Designing a nanobody against a DUF4176 protein

How can a binder satisfy exposed backbone, hydrophobic side chains and negative charge all at once? That is the problem posed by this site on a DUF4176 domain-containing protein from Bacillaceae, which combines a strand edge, an aromatic helical patch and acidic loops. Every structure and outcome here comes from a prediction model, and no binding has been measured.

Target sequence: MLPIGSIVLLHDGEQKLMITGRKPIVENIRKEEVYMDYIACTYPSGVLDEDVYFFNQEDIAEVVFTGYAAEEEAEIARFIKDWEELTPLKKGRINDELLVE

Starting nanobody: QLQLVESGGGLVQAGGSLRLSCTASGRPGPMGWFRQGPGKEREFVASISRHGRSTPYADSVKGRFTISRDNAKNTLYLQMNSLKSEDTAVYYCAKYVVRRTEDGVNFWVARWVWGKGTRVTVSS

Residues are numbered sequentially along each chain, without an antibody scheme, and belong to the binder unless identified as the target's. Each step is compared with the template, the best design so far.

Problem: What does R53D do in the second binding loop, CDR2?

Solution: Predicted binding is about the same, and the template stays. R53 rests against target E101, whereas aspartate finds no stable partner. S49 and H51 also lose their hydrogen bonds to that glutamate, which suggests some slack here.

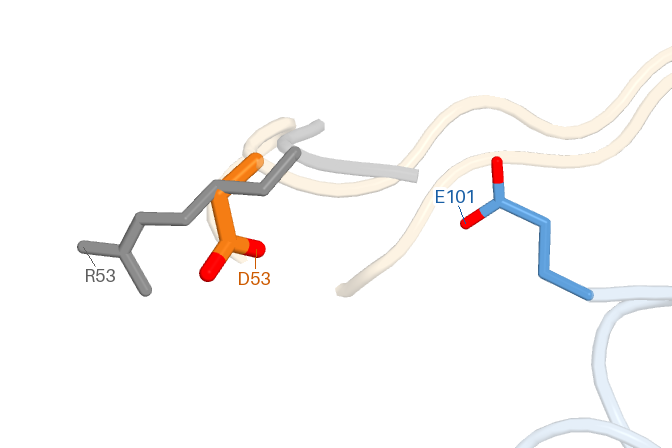
R53D beside target E101, with the old side chain gray, the new one orange and the target blue. Throughout, dashed lines are the polar contacts of just the one model drawn; some don't hold up in repeat predictions, and the text doesn't count them.

Problem: How do H51S and S54R fare together?

Solution: They are expected to make little difference, and neither is kept. S51 still hydrogen-bonds to target E101 but lacks histidine's packing. R54 bonds to the backbone of target V100, which serine only grazes, so gain and loss may cancel.

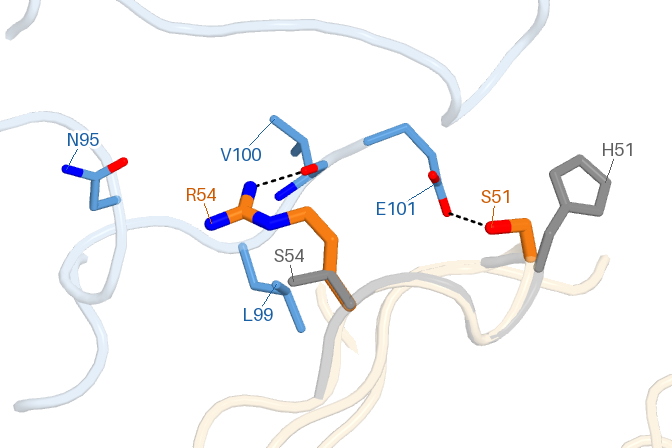
H51S and S54R near target V100 and E101, with the old binder overlaid on the new pose.

Problem: What follows from pairing S49D with W112R?

Solution: The pair is predicted to diminish binding and is set aside. In the template, S49 hydrogen-bonds to target E101, and the backbone of W112 to target E27. The variant cannot be placed reliably, so repulsion between the new aspartate and target E101 is only a possibility.

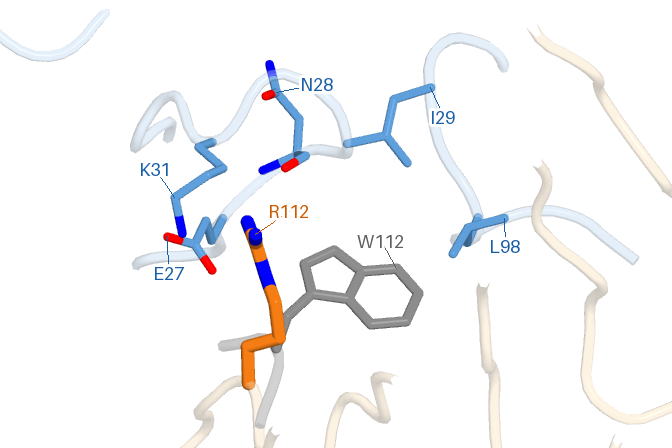
W112R near target E27, N28 and I29, overlaid on the template's pose.

Problem: What is the effect of N106P in the long CDR3 loop?

Solution: It is expected to hurt, so asparagine stays. N106 lies against target I25 and W83 and hydrogen-bonds to the target's K23 backbone and W83. The new pose is uncertain, but proline's side chain can supply neither bond.

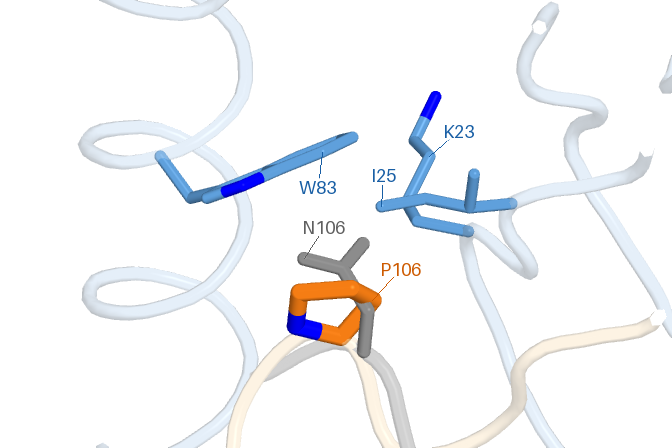
N106P among target K23, I25 and W83.

Problem: How does S49D behave alongside Y96A?

Solution: Predicted binding is weaker, and both are dropped. Y96 touches target F54 and hydrogen-bonds to the backbone of target E27, which alanine probably cannot reach. With no dependable pose, the blame cannot be divided between this loss and the charge at 49.

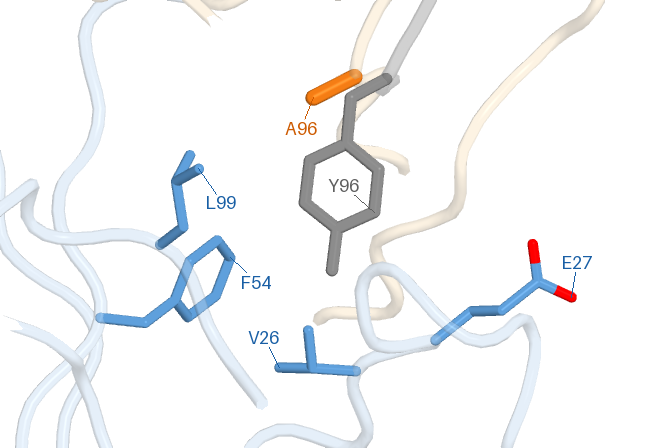
Y96A near target V26, E27 and F54.

Problem: What happens with the neighboring changes V105A and N106Q?

Solution: The variant is predicted to bind more weakly, leaving the template in place. V105 nestles against the target's helical F79, I80 and W83. Alanine would cover less of this patch, and glutamine may overshoot asparagine's partners, though the new contacts are unresolved.

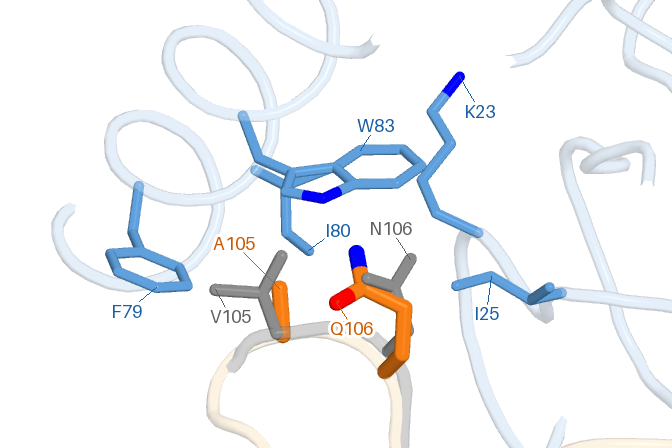
V105A and N106Q with target K23, I25, F79, I80 and W83.

Problem: What about P56M with V105K?

Solution: These changes are expected to hurt and are not retained. P56 has no lasting target contact, while lysine at 105 would bring charge to a hydrophobic patch. That makes lysine the likelier cause, although no clear pose confirms it.

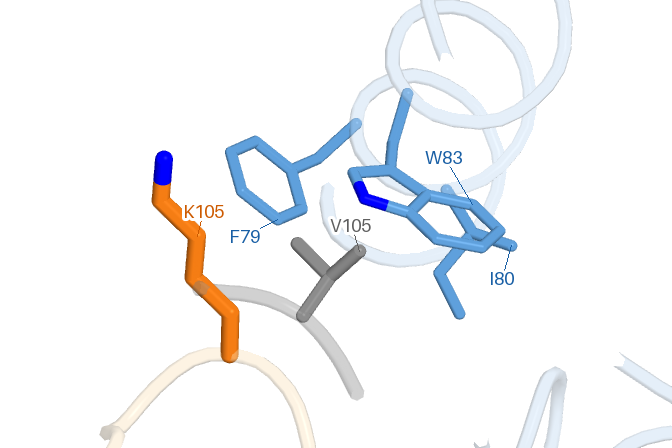
V105K facing target F79, I80 and W83.

Problem: How does the template respond to S54D and A110L?

Solution: Predicted binding weakens, so neither carries forward. A110 pairs its backbone with target I25 and E27 and fits against target V26 and F54. Leucine may crowd this strand pairing, while aspartate adds charge near the target's acidic tail. The variant's placement remains in doubt.

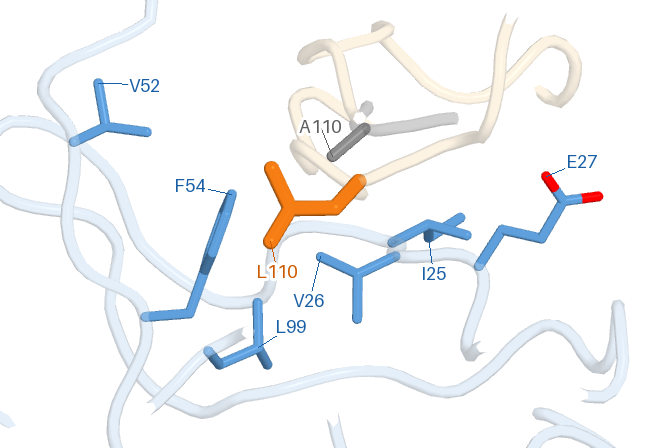
A110L near target I25, V26, E27 and F54, superimposed on the template's pose.

Problem: What do Y96I and W112N do in combination?

Solution: They are predicted to diminish binding, and the template stands. Both original residues hydrogen-bond to target E27. Asparagine could in principle keep the backbone bond at 112, but isoleucine has no polar group to replace tyrosine's. No trustworthy pose tests this reading.

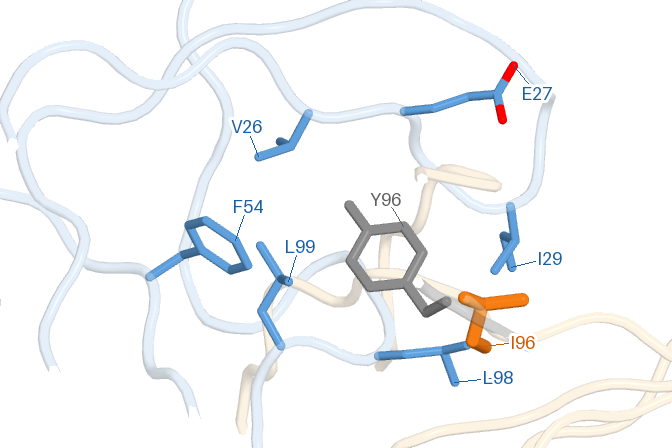
Y96I near target E27 and F54, laid onto the template's pose.

Problem: What comes of P30M together with V109L?

Solution: This design is predicted to bind more weakly and is passed over. P30 has no regular target partner, V109 only brushes target I25, and the variant's pose is unsettled. The contacts do not explain the result.

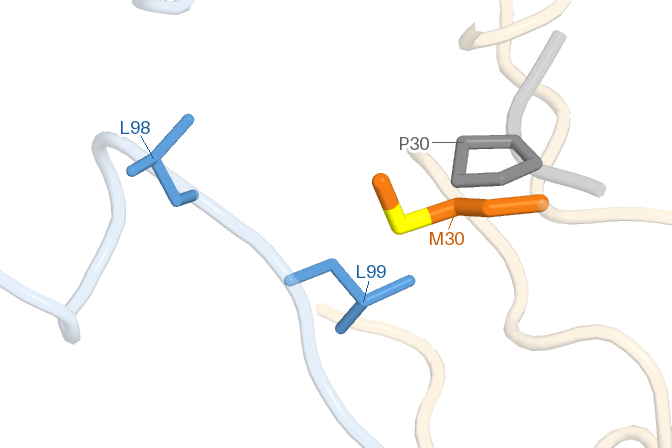
P30M with target L98 and L99.

Problem: How does N106P fare when H51N accompanies it?

Solution: The combination is expected to hurt and is discarded. H51 normally contacts target E101, but the new arrangement is unclear. Since N106P is unfavorable alone, losing asparagine's hydrogen bonds could be explanation enough.

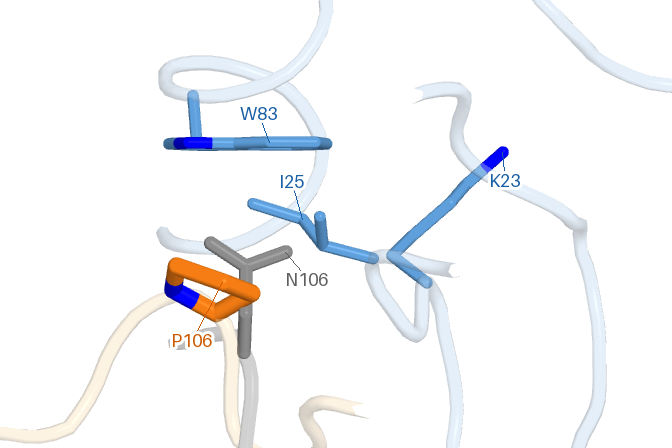
N106P beside target K23, I25 and W83.

Problem: What does N106M do on its own?

Solution: Predicted binding is weaker, and N106 remains. Methionine lacks proline's backbone constraint and might suit target I25 and W83, yet it yields no convincing pose. This points to the missing amide hydrogen bonds.

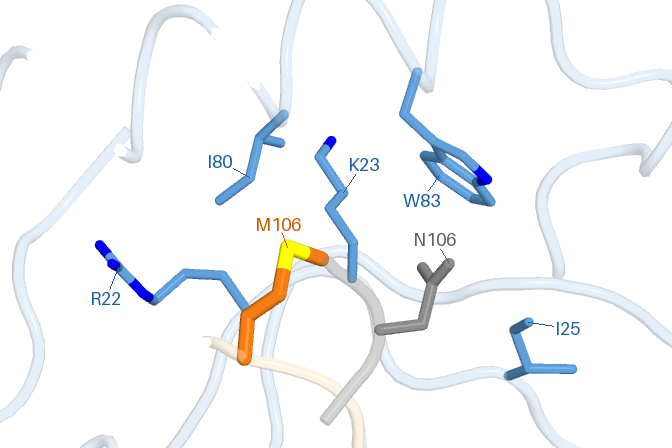
N106M near target K23, I25 and W83, overlaid on the template's pose.

Problem: And what of an aromatic ring there, N106W?

Solution: Tryptophan is also predicted to diminish binding and is not adopted. Its contacts cannot be assigned, but it is probably too bulky to copy asparagine's bridge between target K23 and W83. All the replacements suggest a need for a short, polar side chain.

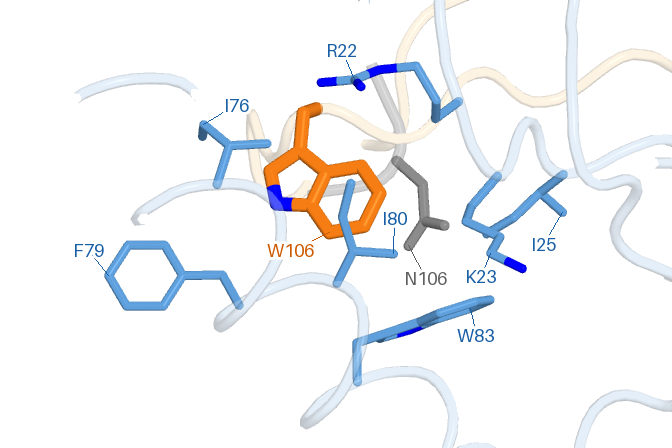
N106W near target K23, I25, F79 and W83, superimposed on the template's pose.

Problem: What happens when A110L joins W112R?

Solution: Together they are expected to hurt, so the template is unchanged. Both positions hold target E27 through backbone hydrogen bonds. The variant has no secure placement, perhaps because altered side chains keep the two backbones from aligning, but neither change is tested alone.

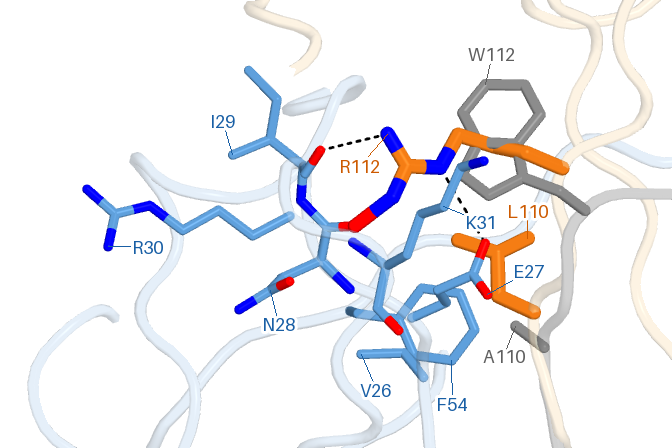
A110L and W112R with target V26, E27, I29 and F54.

Problem: What is the effect of Y96H?

Solution: It is predicted to boost binding, and this variant becomes the template. Histidine keeps the hydrogen bond to the backbone of target E27 while giving up tyrosine's contact with target F54. R50 gains bonds to the backbone of target E50 and V52, and W112 to that of target N28, although W108 loses its bond to target T20. A smaller ring that remains polar may let the surrounding residues settle more favorably.

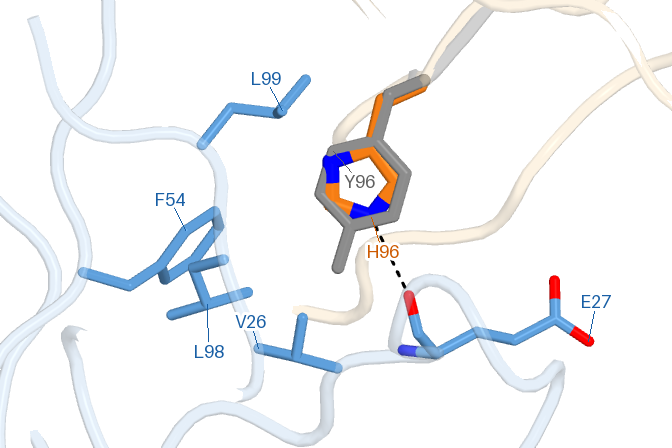
Y96H beside target V26, E27 and F54.

Problem: How do G104P and R111F affect this template?

Solution: Predicted binding is much stronger, and both carry forward. F111 lies against target E27 as arginine does, but gives up the salt bridge to target E33. P104 just reaches target I76, where glycine has no steady contact. Elsewhere, R27 gains a salt bridge to target D49 and W108 loses touch with target P24. These modest shifts hardly explain so large an effect. Proline may stiffen CDR3 in a useful shape, but neither change can be credited separately.

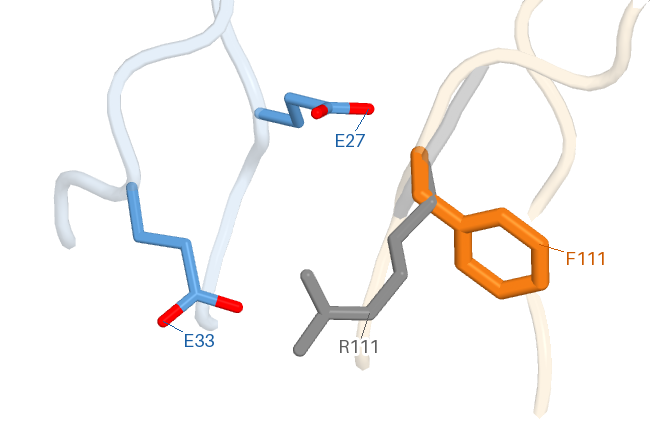
R111F with target E27 and E33.

Problem: What does V105Y do?

Solution: The variant is predicted to bind far more weakly, so valine stays. Tyrosine still meets target F79 and W83 but loses target I80, and a restored contact between W108 and target P24 does not compensate. The helical patch seems to fit a compact, branched side chain better than a long, flat one.

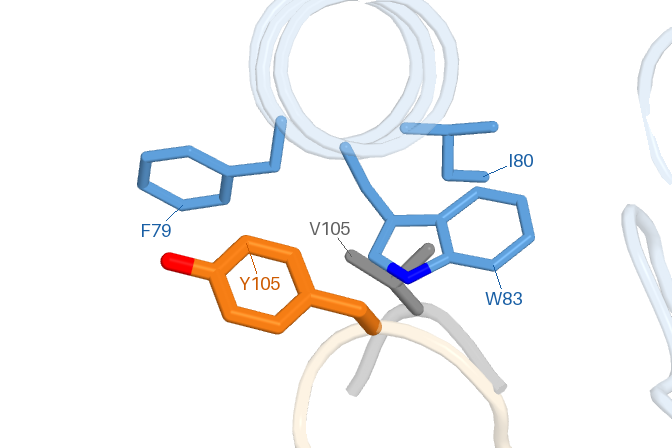
V105Y against target F79, I80 and W83.

Problem: What results from S47Y with R50Q?

Solution: The pair is expected to help and enters the template. S47 only skims target I29, whereas tyrosine leans on target L99. Q50 loses the salt bridge to target D51 but still packs there and keeps its backbone bond to target E101. Added hydrophobic contact may outweigh the lost charge pair, though the changes are not separated.

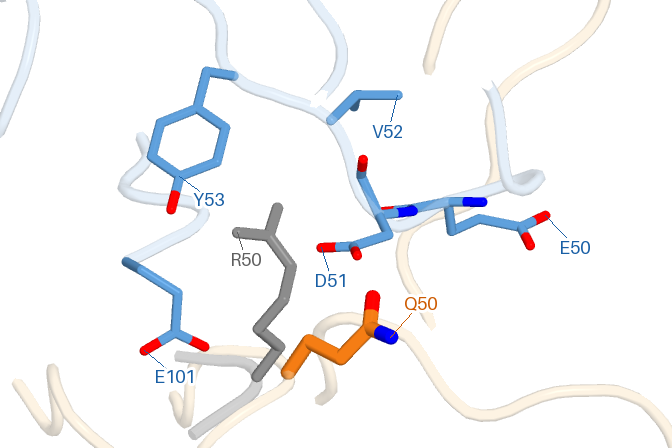
R50Q near target E50, D51, V52 and E101.

Problem: How do R53K and V97K fare?

Solution: They are predicted to diminish binding and are left out. K53 forms a salt bridge with target E14 in place of arginine's packing and backbone bond to target E101. K97 touches target E50, as valine does, without forming a salt bridge. P56 and W112 gain contacts while F111 loses target E27, a mixed exchange that offers no single explanation.

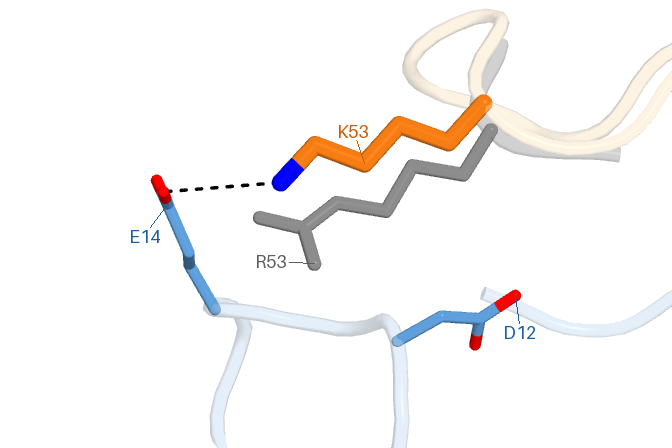
R53K near target D12 and E14, with the old binder overlaid on the new pose.

The best design overall carries S47Y, R50Q, Y96H, G104P and R111F. It is predicted to bind far more tightly than the start, with a confidently modelled interface.

Final sequence: QLQLVESGGGLVQAGGSLRLSCTASGRPGPMGWFRQGPGKEREFVAYISQHGRSTPYADSVKGRFTISRDNAKNTLYLQMNSLKSEDTAVYYCAKHVVRRTEDPVNFWVAFWVWGKGTRVTVSS

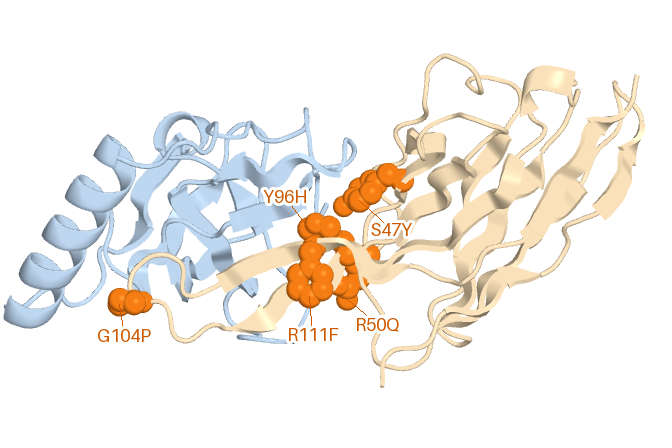
The final complex, with the target pale blue, the binder pale orange and side chains that differ from the start as orange spheres.

What, then, does this target want? The predictions favor a CDR3 that pairs with the target's I25 to E27 strand through the backbones of W108, A110 and W112. They favor keeping 110 small, a compact hydrophobic valine at 105 against the helix, and asparagine at 106 to bridge target K23 and W83. At 96, a small ring that can hydrogen-bond does best among those tried, and proline at 104 with phenylalanine at 111 is strongly favored as a pair.

Along the target's tail, the preferred design combines Y47, against target L99, with Q50, which joins S49, H51 and R53 around target E101. The predictions argue against replacing N106 or placing tyrosine at 105 and, less directly, against aspartate at 49, leucine at 110 or losing tryptophan at 112. Although the site is acidic, two favored steps each give up an arginine salt bridge, suggesting that shape and backbone hydrogen bonds matter more here than positive charge.